The target is a protein from Piscirickettsiaceae, annotated as containing an RdRp catalytic domain.

Target sequence: MNTLKNILAIFSIALLLSACGDDNATSNSDKVFKITGVFGIKLGDKGQGLPSGYINDNKPFDFTPNTAHKNFNSYTISVTPNTHMIYGIKMTSSSDLSKTSCKEQRDEIVKETLATLGDTSALKVSEDGNQWKIREDNQRSIIIDCELALTPKTRQLVMIVSDTSLSKLSYVEWSKHQDDITKPQ

The starting design is a 71-residue minibinder: MEVEMILEIDKDWGRIKVEYNLGGVFQEEYHNVPAKDAKKKAEEIVSEVMKKVAKVLNIKESDIKLITLTD

The target's site centres on a strand bearing Asp145, Glu147 and Leu148. Lys99, Lys103 and Arg155 form a basic patch, Lys90 adds another positive charge, and a further region includes Asn58, Tyr87 and the helical Ser170, Tyr171 and Trp174.

All structures and effects on binding here are computed predictions, not measurements. Every mutation is in the binder, and each trial is compared with the template, the best design so far.

## Trial 1

Glu2Tyr, Asp10Glu, Glu19Pro and Glu29Lys together are expected to reduce affinity sharply. The binder adopts a different pose. Position 2 loses its backbone hydrogen bond to target Asn58, and position 29 loses target Gln131 and Lys133. Glu10 pairs with target Lys99 and Arg155 but leaves Leu148. Proline removes a repulsion with target Glu147, yet, lacking a backbone NH, may disrupt the binder's second strand.

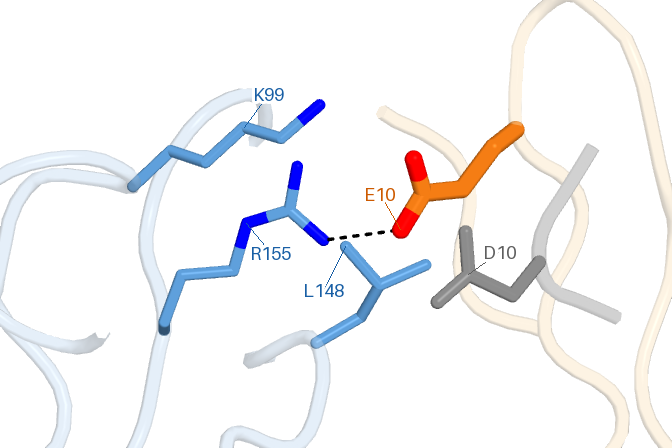
Asp10Glu near target Lys99, Leu148 and Arg155, with the old side chain gray, the new one orange and target residues blue. Dashes in these pictures mark polar contacts in a single prediction; the text counts only contacts that most of the models share.

## Trial 2

Glu8Gln, Lys17Ile, Phe26Gln and Val56Ser are expected to enhance affinity. In the first strand, Glu8 sits close to the like-charged target Glu147. Neutral Gln8 hydrogen-bonds to it instead and keeps the bond to the Leu148 backbone, plausibly turning repulsion into attraction. Ile17 gives up salt bridges to target Asp145 and Glu147 but still rests against the latter.

Positions 26 and 56 leave target Tyr171, and the Gln26 backbone bonds to target Tyr87. As the pose shifts, the backbones of binder Trp13 and Gly24 gain hydrogen bonds to target Asn130 and Ser170, respectively. No mutation can be credited alone, and all four enter the template.

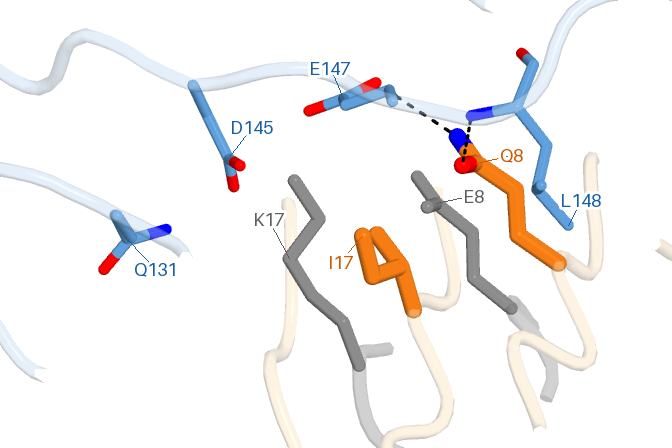
Glu8Gln and Lys17Ile with target Gln131, Asp145, Glu147 and Leu148.

## Trial 3

A large reduction in affinity is expected from Met1Trp with Asp10Met. Binder Met1 lies against target Asp57, whereas tryptophan finds no lasting partner. Met10 contacts target Glu147 and Leu148 but cannot replace the aspartate's salt bridge to Arg155, a likely cost. Binder Arg15 also loses its bond to the target's Cys146 backbone.

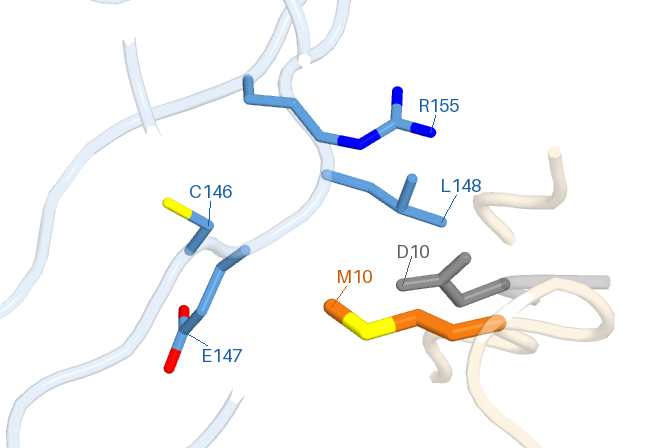
Asp10Met with target Cys146, Glu147, Leu148 and Arg155.

## Trial 4

Gln8Met and Gln26His are expected to reduce affinity. Methionine resembles glutamine in length but lacks its amide, so it lies against target Glu147 without the hydrogen bonds to that residue and Leu148. His26, in the third strand, only grazes target Asn58 and Tyr87, losing the backbone bond to the tyrosine. Either loss could contribute.

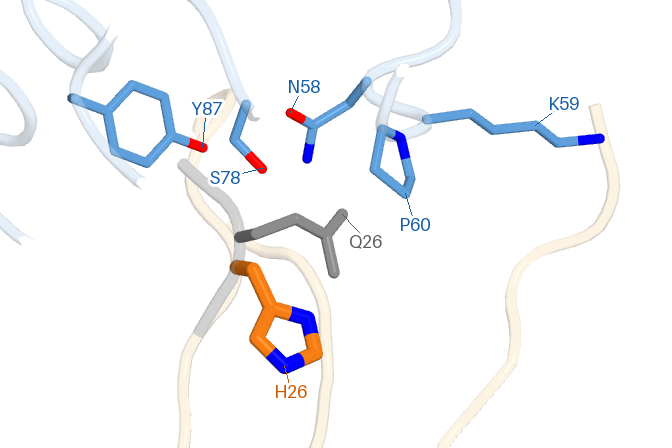
Gln26His with target Asn58, Lys59, Pro60, Ser78 and Tyr87.

## Trial 5

With Met1Phe and Ser56Ala, affinity is expected to fall steeply. Phe1 loses target Asp57, while helical position 56 just brushes target Trp174 either way. These small local changes hardly explain the result. The pose shifts, however, breaking the salt bridge from binder Glu19 to target Lys90 and the backbone bonds to target Asn130 and Ser170.

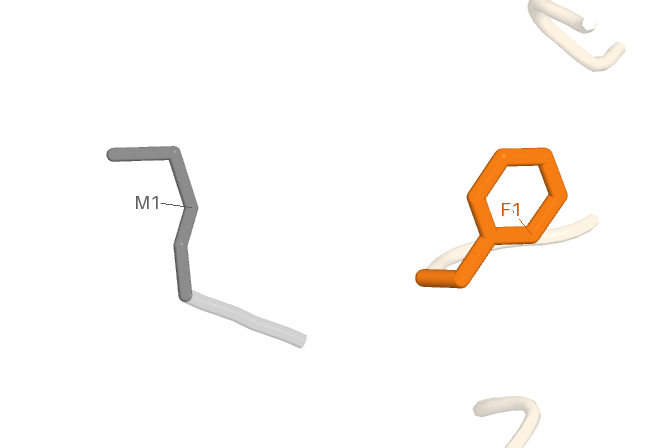
Met1Phe, with the old binder laid onto the new pose and no target residue close enough to draw.

## Trial 6

Asp10Val, Trp13Tyr, Glu28Ala and Asp71Met are expected to reduce affinity greatly. The variant cannot be placed reliably, so its contacts are unknown. In the template, Asp10 and Glu28 pair with target Arg155 and Lys90, Trp13 lies across the basic patch, and Asp71 meets target Leu148. Removing the paired acids may weaken the charge match.

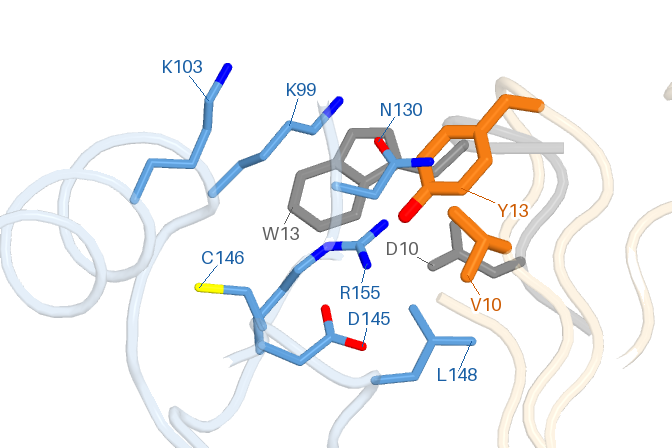
Trp13Tyr and Asp10Val laid onto the template's pose, near target Lys99, Lys103, Asn130, Leu148 and Arg155.

## Trial 7

The pair Gln8Thr and Asn21Gln is expected to reduce affinity markedly. Thr8 still touches target Leu148 but seems too short to make glutamine's hydrogen bonds. In the second strand, lengthening Asn21 by one methylene costs its bond to the target's Asn58 backbone, and the pose shifts. Hydrogen bonding probably requires the right reach as well as a polar group.

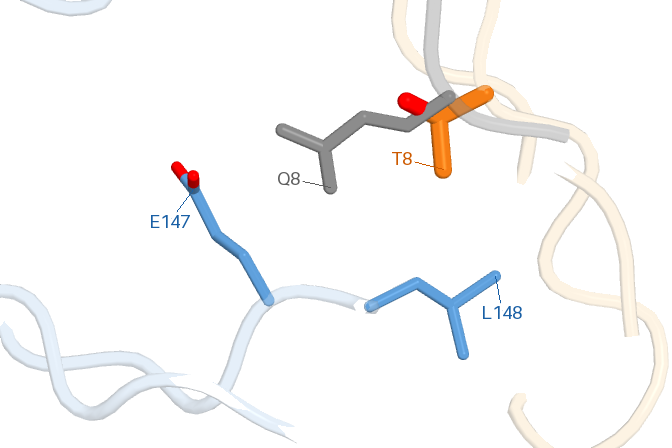
Gln8Thr with target Glu147 and Leu148.

## Trial 8

Affinity is expected to drop substantially with Glu2Arg, Asp12Tyr, Gly24Thr and Asp71Trp. No dependable binding arrangement emerges. Tyrosine cannot reproduce the salt bridges from loop residue Asp12 to target Lys99 and Arg155. Threonine may strain the loop where Gly24 bonds to target Ser170, while position 2 gains a positive charge near target Lys59 and position 71 gains bulk near Leu148.

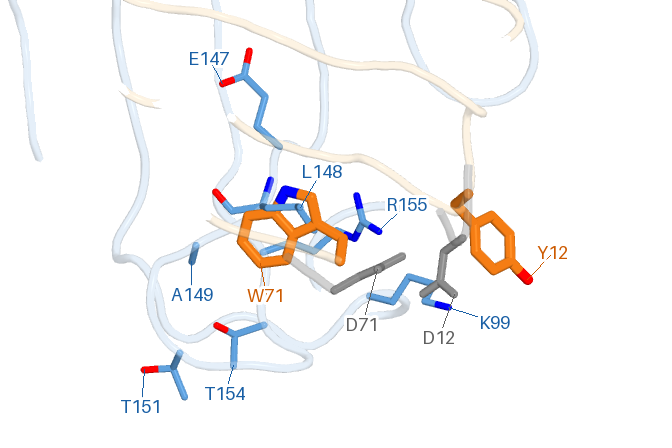
Asp12Tyr and Asp71Trp laid onto the template's pose, near target Lys99, Glu147, Leu148, Ala149 and Arg155.

## Trial 9

Gln8Arg with Leu69Met is expected to reduce affinity. Arg8 forms a salt bridge with target Glu147 and keeps the bond to the Leu148 backbone. However, both it and Met69, in the fourth strand, stop nestling against Leu148, although Met69 still meets target Ala149 and Leu150. The new charge pair may not repay the lost cover on this leucine.

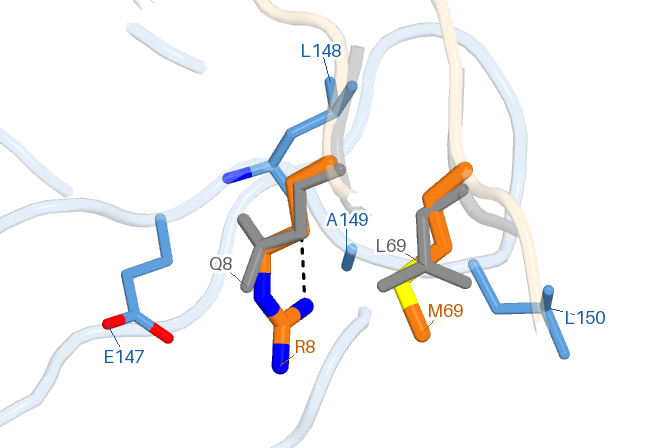
Gln8Arg and Leu69Met with target Glu147, Leu148, Ala149 and Leu150.

## Trial 10

Combining Glu4Asn, Ile9Gly, Glu28Phe and Tyr30Leu is expected to reduce affinity severely. The model leaves the binder's placement uncertain. Nonpolar replacements cannot keep the salt bridge from Glu28 to target Lys90 or the hydrogen bond from Tyr30 to target Glu147. Binder Glu4 and Ile9 have little or no target contact, but glycine in a strand could loosen the fold.

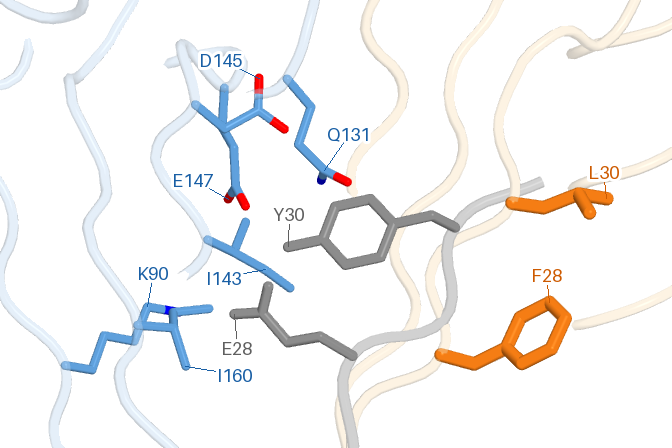
Glu28Phe and Tyr30Leu laid onto the template's pose, near target Lys90, Gln131, Ile143, Glu147 and Ile160.

## Trial 11

Trp13Glu and Leu57Arg are expected to enhance affinity. The loop tryptophan spreads over target Lys99, Lys103, Asn130, Cys146 and Arg155. Glutamate covers less, but forms salt bridges with both lysines and stays against Asn130. Binder Arg15 also no longer crowds target Arg155.

In the binder's helix, Leu57 has no lasting contact and Arg57 only skims target Asp57. Charge matching at position 13 is therefore the likelier explanation, though it is not tested alone. Both mutations join the template.

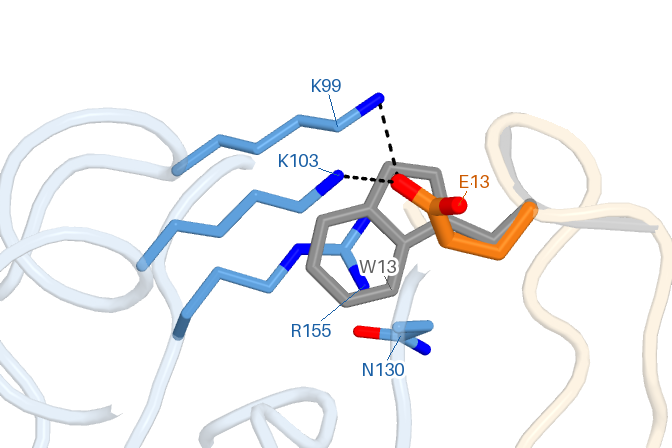
Trp13Glu with target Lys99, Lys103, Asn130 and Arg155, the old binder laid onto the new pose.

## Trial 12

Glu13Lys, Val25Ile, Asn32Phe and Ser56Asp are expected to reduce affinity by a wide margin. Reversing the charge at position 13 breaks the bridges to target Lys99 and Lys103, and pairing with target Asp145 apparently fails to compensate. The pose shifts, Ile25 trades target Ser167 for Ser170, and binder Gly24 loses its bond to Ser170. Phe32 and Asp56 make only glancing contacts.

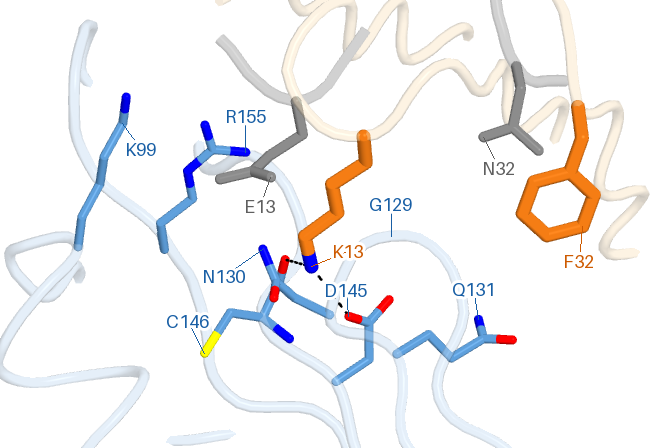
Glu13Lys and Asn32Phe with target Lys99, Gly129, Asn130, Gln131, Asp145 and Arg155.

## Trial 13

A steep reduction in affinity is expected for Met1Ala, Glu19Tyr, Gln27Phe and Arg57Ser. Tyr19 replaces a repulsion with a hydrogen bond to target Glu147, but forfeits the bridge to Lys90. Ala1 and Ser57 lose target Asp57, and Phe27 merely grazes target Leu15, outside the site. Binder Asn21 and Gly24 also lose their bonds to target Asn58 and Ser170, so the cost is probably spread out.

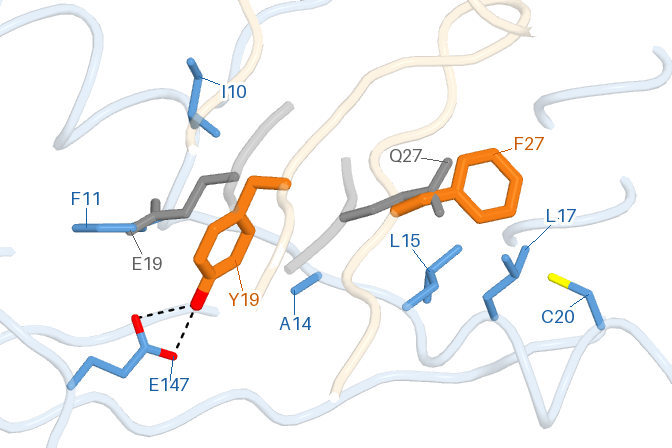
Glu19Tyr and Gln27Phe with target Phe11, Ala14, Leu15 and Glu147.

## Trial 14

Asp10Glu and Glu19Arg are expected to reduce affinity considerably. Glu10 keeps target Leu148 and Arg155, while Arg19 bridges to target Glu147 instead of Lys90. Locally this looks reasonable, but the pose shifts, and binder Gln8, Asp12 and Asn21 lose their bonds to target Glu147, Arg155 and Asn58, respectively. A new salt bridge may not be worth disturbing an established network.

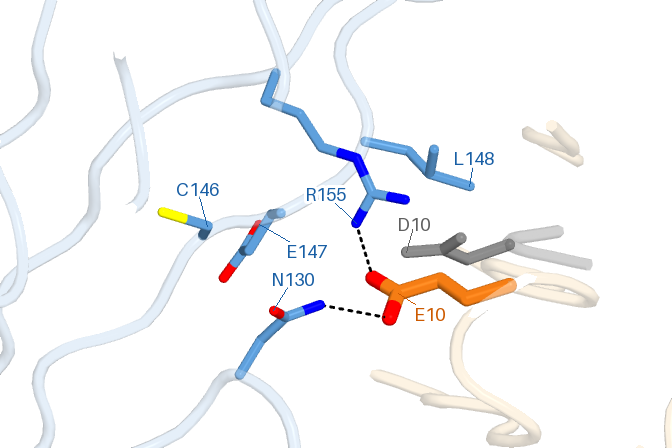
Asp10Glu with target Asn130, Cys146, Glu147, Leu148 and Arg155.

## Trial 15

Together, Asp10Ile, Glu13Lys, Glu28His and Glu29Leu are expected to reduce affinity greatly. Ile10 keeps target Leu148 but loses Arg155, and Lys13 abandons target Lys99 and Lys103. His28 bonds to target Glu147 and meets Ile160, giving up Lys90. Position 29 has no stable contact either way. The pose shifts and binder Asp12 also releases target Arg155, suggesting again that the target's basic residues need acidic partners.

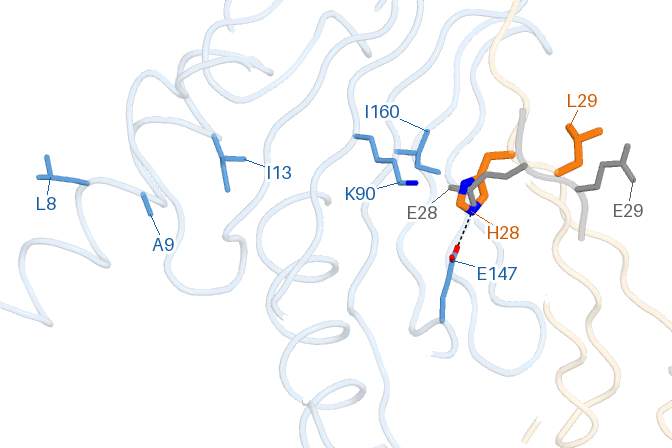
Glu28His and Glu29Leu with target Leu8, Ala9, Ile13, Lys90, Glu147 and Ile160.

## Trial 16

Ile9Val, Gly23Glu, Glu29Arg and Asn32Val are expected to reduce affinity. Glu23 settles against target Tyr171 and Trp174, which glycine scarcely reaches, and the other three positions remain marginal to the interface. The contacts do not explain the decline, though losing a flexible loop glycine might matter.

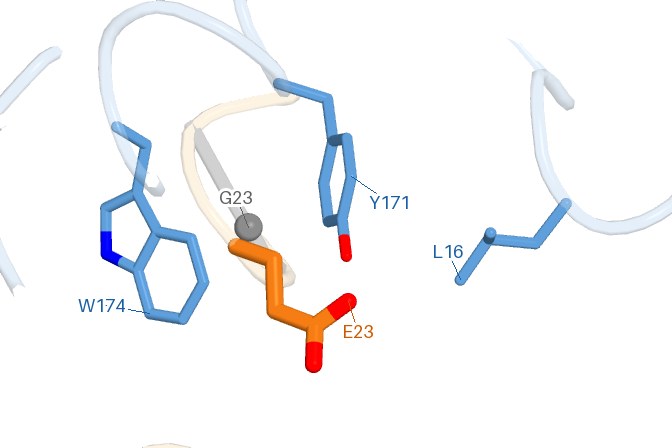
Gly23Glu with target Leu16, Tyr171 and Trp174.

## The final design

The best design comes from trial 11 and carries Glu8Gln, Trp13Glu, Lys17Ile, Phe26Gln, Val56Ser and Leu57Arg. Its interface is predicted with confidence, and its expected affinity is far higher than that of the starting design.

Final sequence: MEVEMILQIDKDEGRIIVEYNLGGVQQEEYHNVPAKDAKKKAEEIVSEVMKKVAKSRNIKESDIKLITLTD

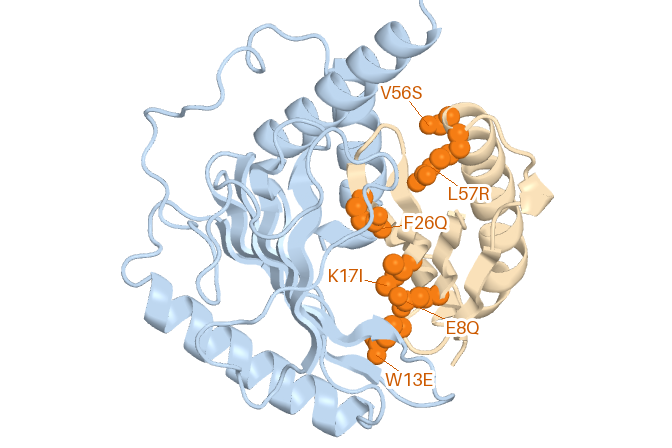
The final complex, with the target pale blue, the binder pale orange and side chains that differ from the start as orange spheres.

## What the target wants

Because mutations come in groups, preferences at single positions are inferences. The predictions favor acids facing the target's basic residues: binder Asp10 and Asp12 for Arg155, Glu13 for Lys99 and Lys103, and Glu19 and Glu28 for Lys90.

Along the target's central strand, they favor a long, neutral amide at binder position 8, bonding to Glu147 and the Leu148 backbone. Binder Arg15 pairs with target Asp145, Ile17 rests on Glu147, and Leu69 gives nonpolar cover to Leu148 and Leu150.

Elsewhere, they favor retaining binder Asn21 and Gly24 for hydrogen bonds to target Asn58 and Ser170, Val25 against Ser167 and Tyr171, the Gln26 backbone bond to Tyr87, and Met1 beside Asp57.

The predictions argue against lysine at binder position 13, removing the paired acids, and lengthening Asp10 or Asn21. They also discourage courting target Glu147 from positions 19 or 28 at the expense of Lys90. In these models, a new contact helps little when the surrounding bonds give way.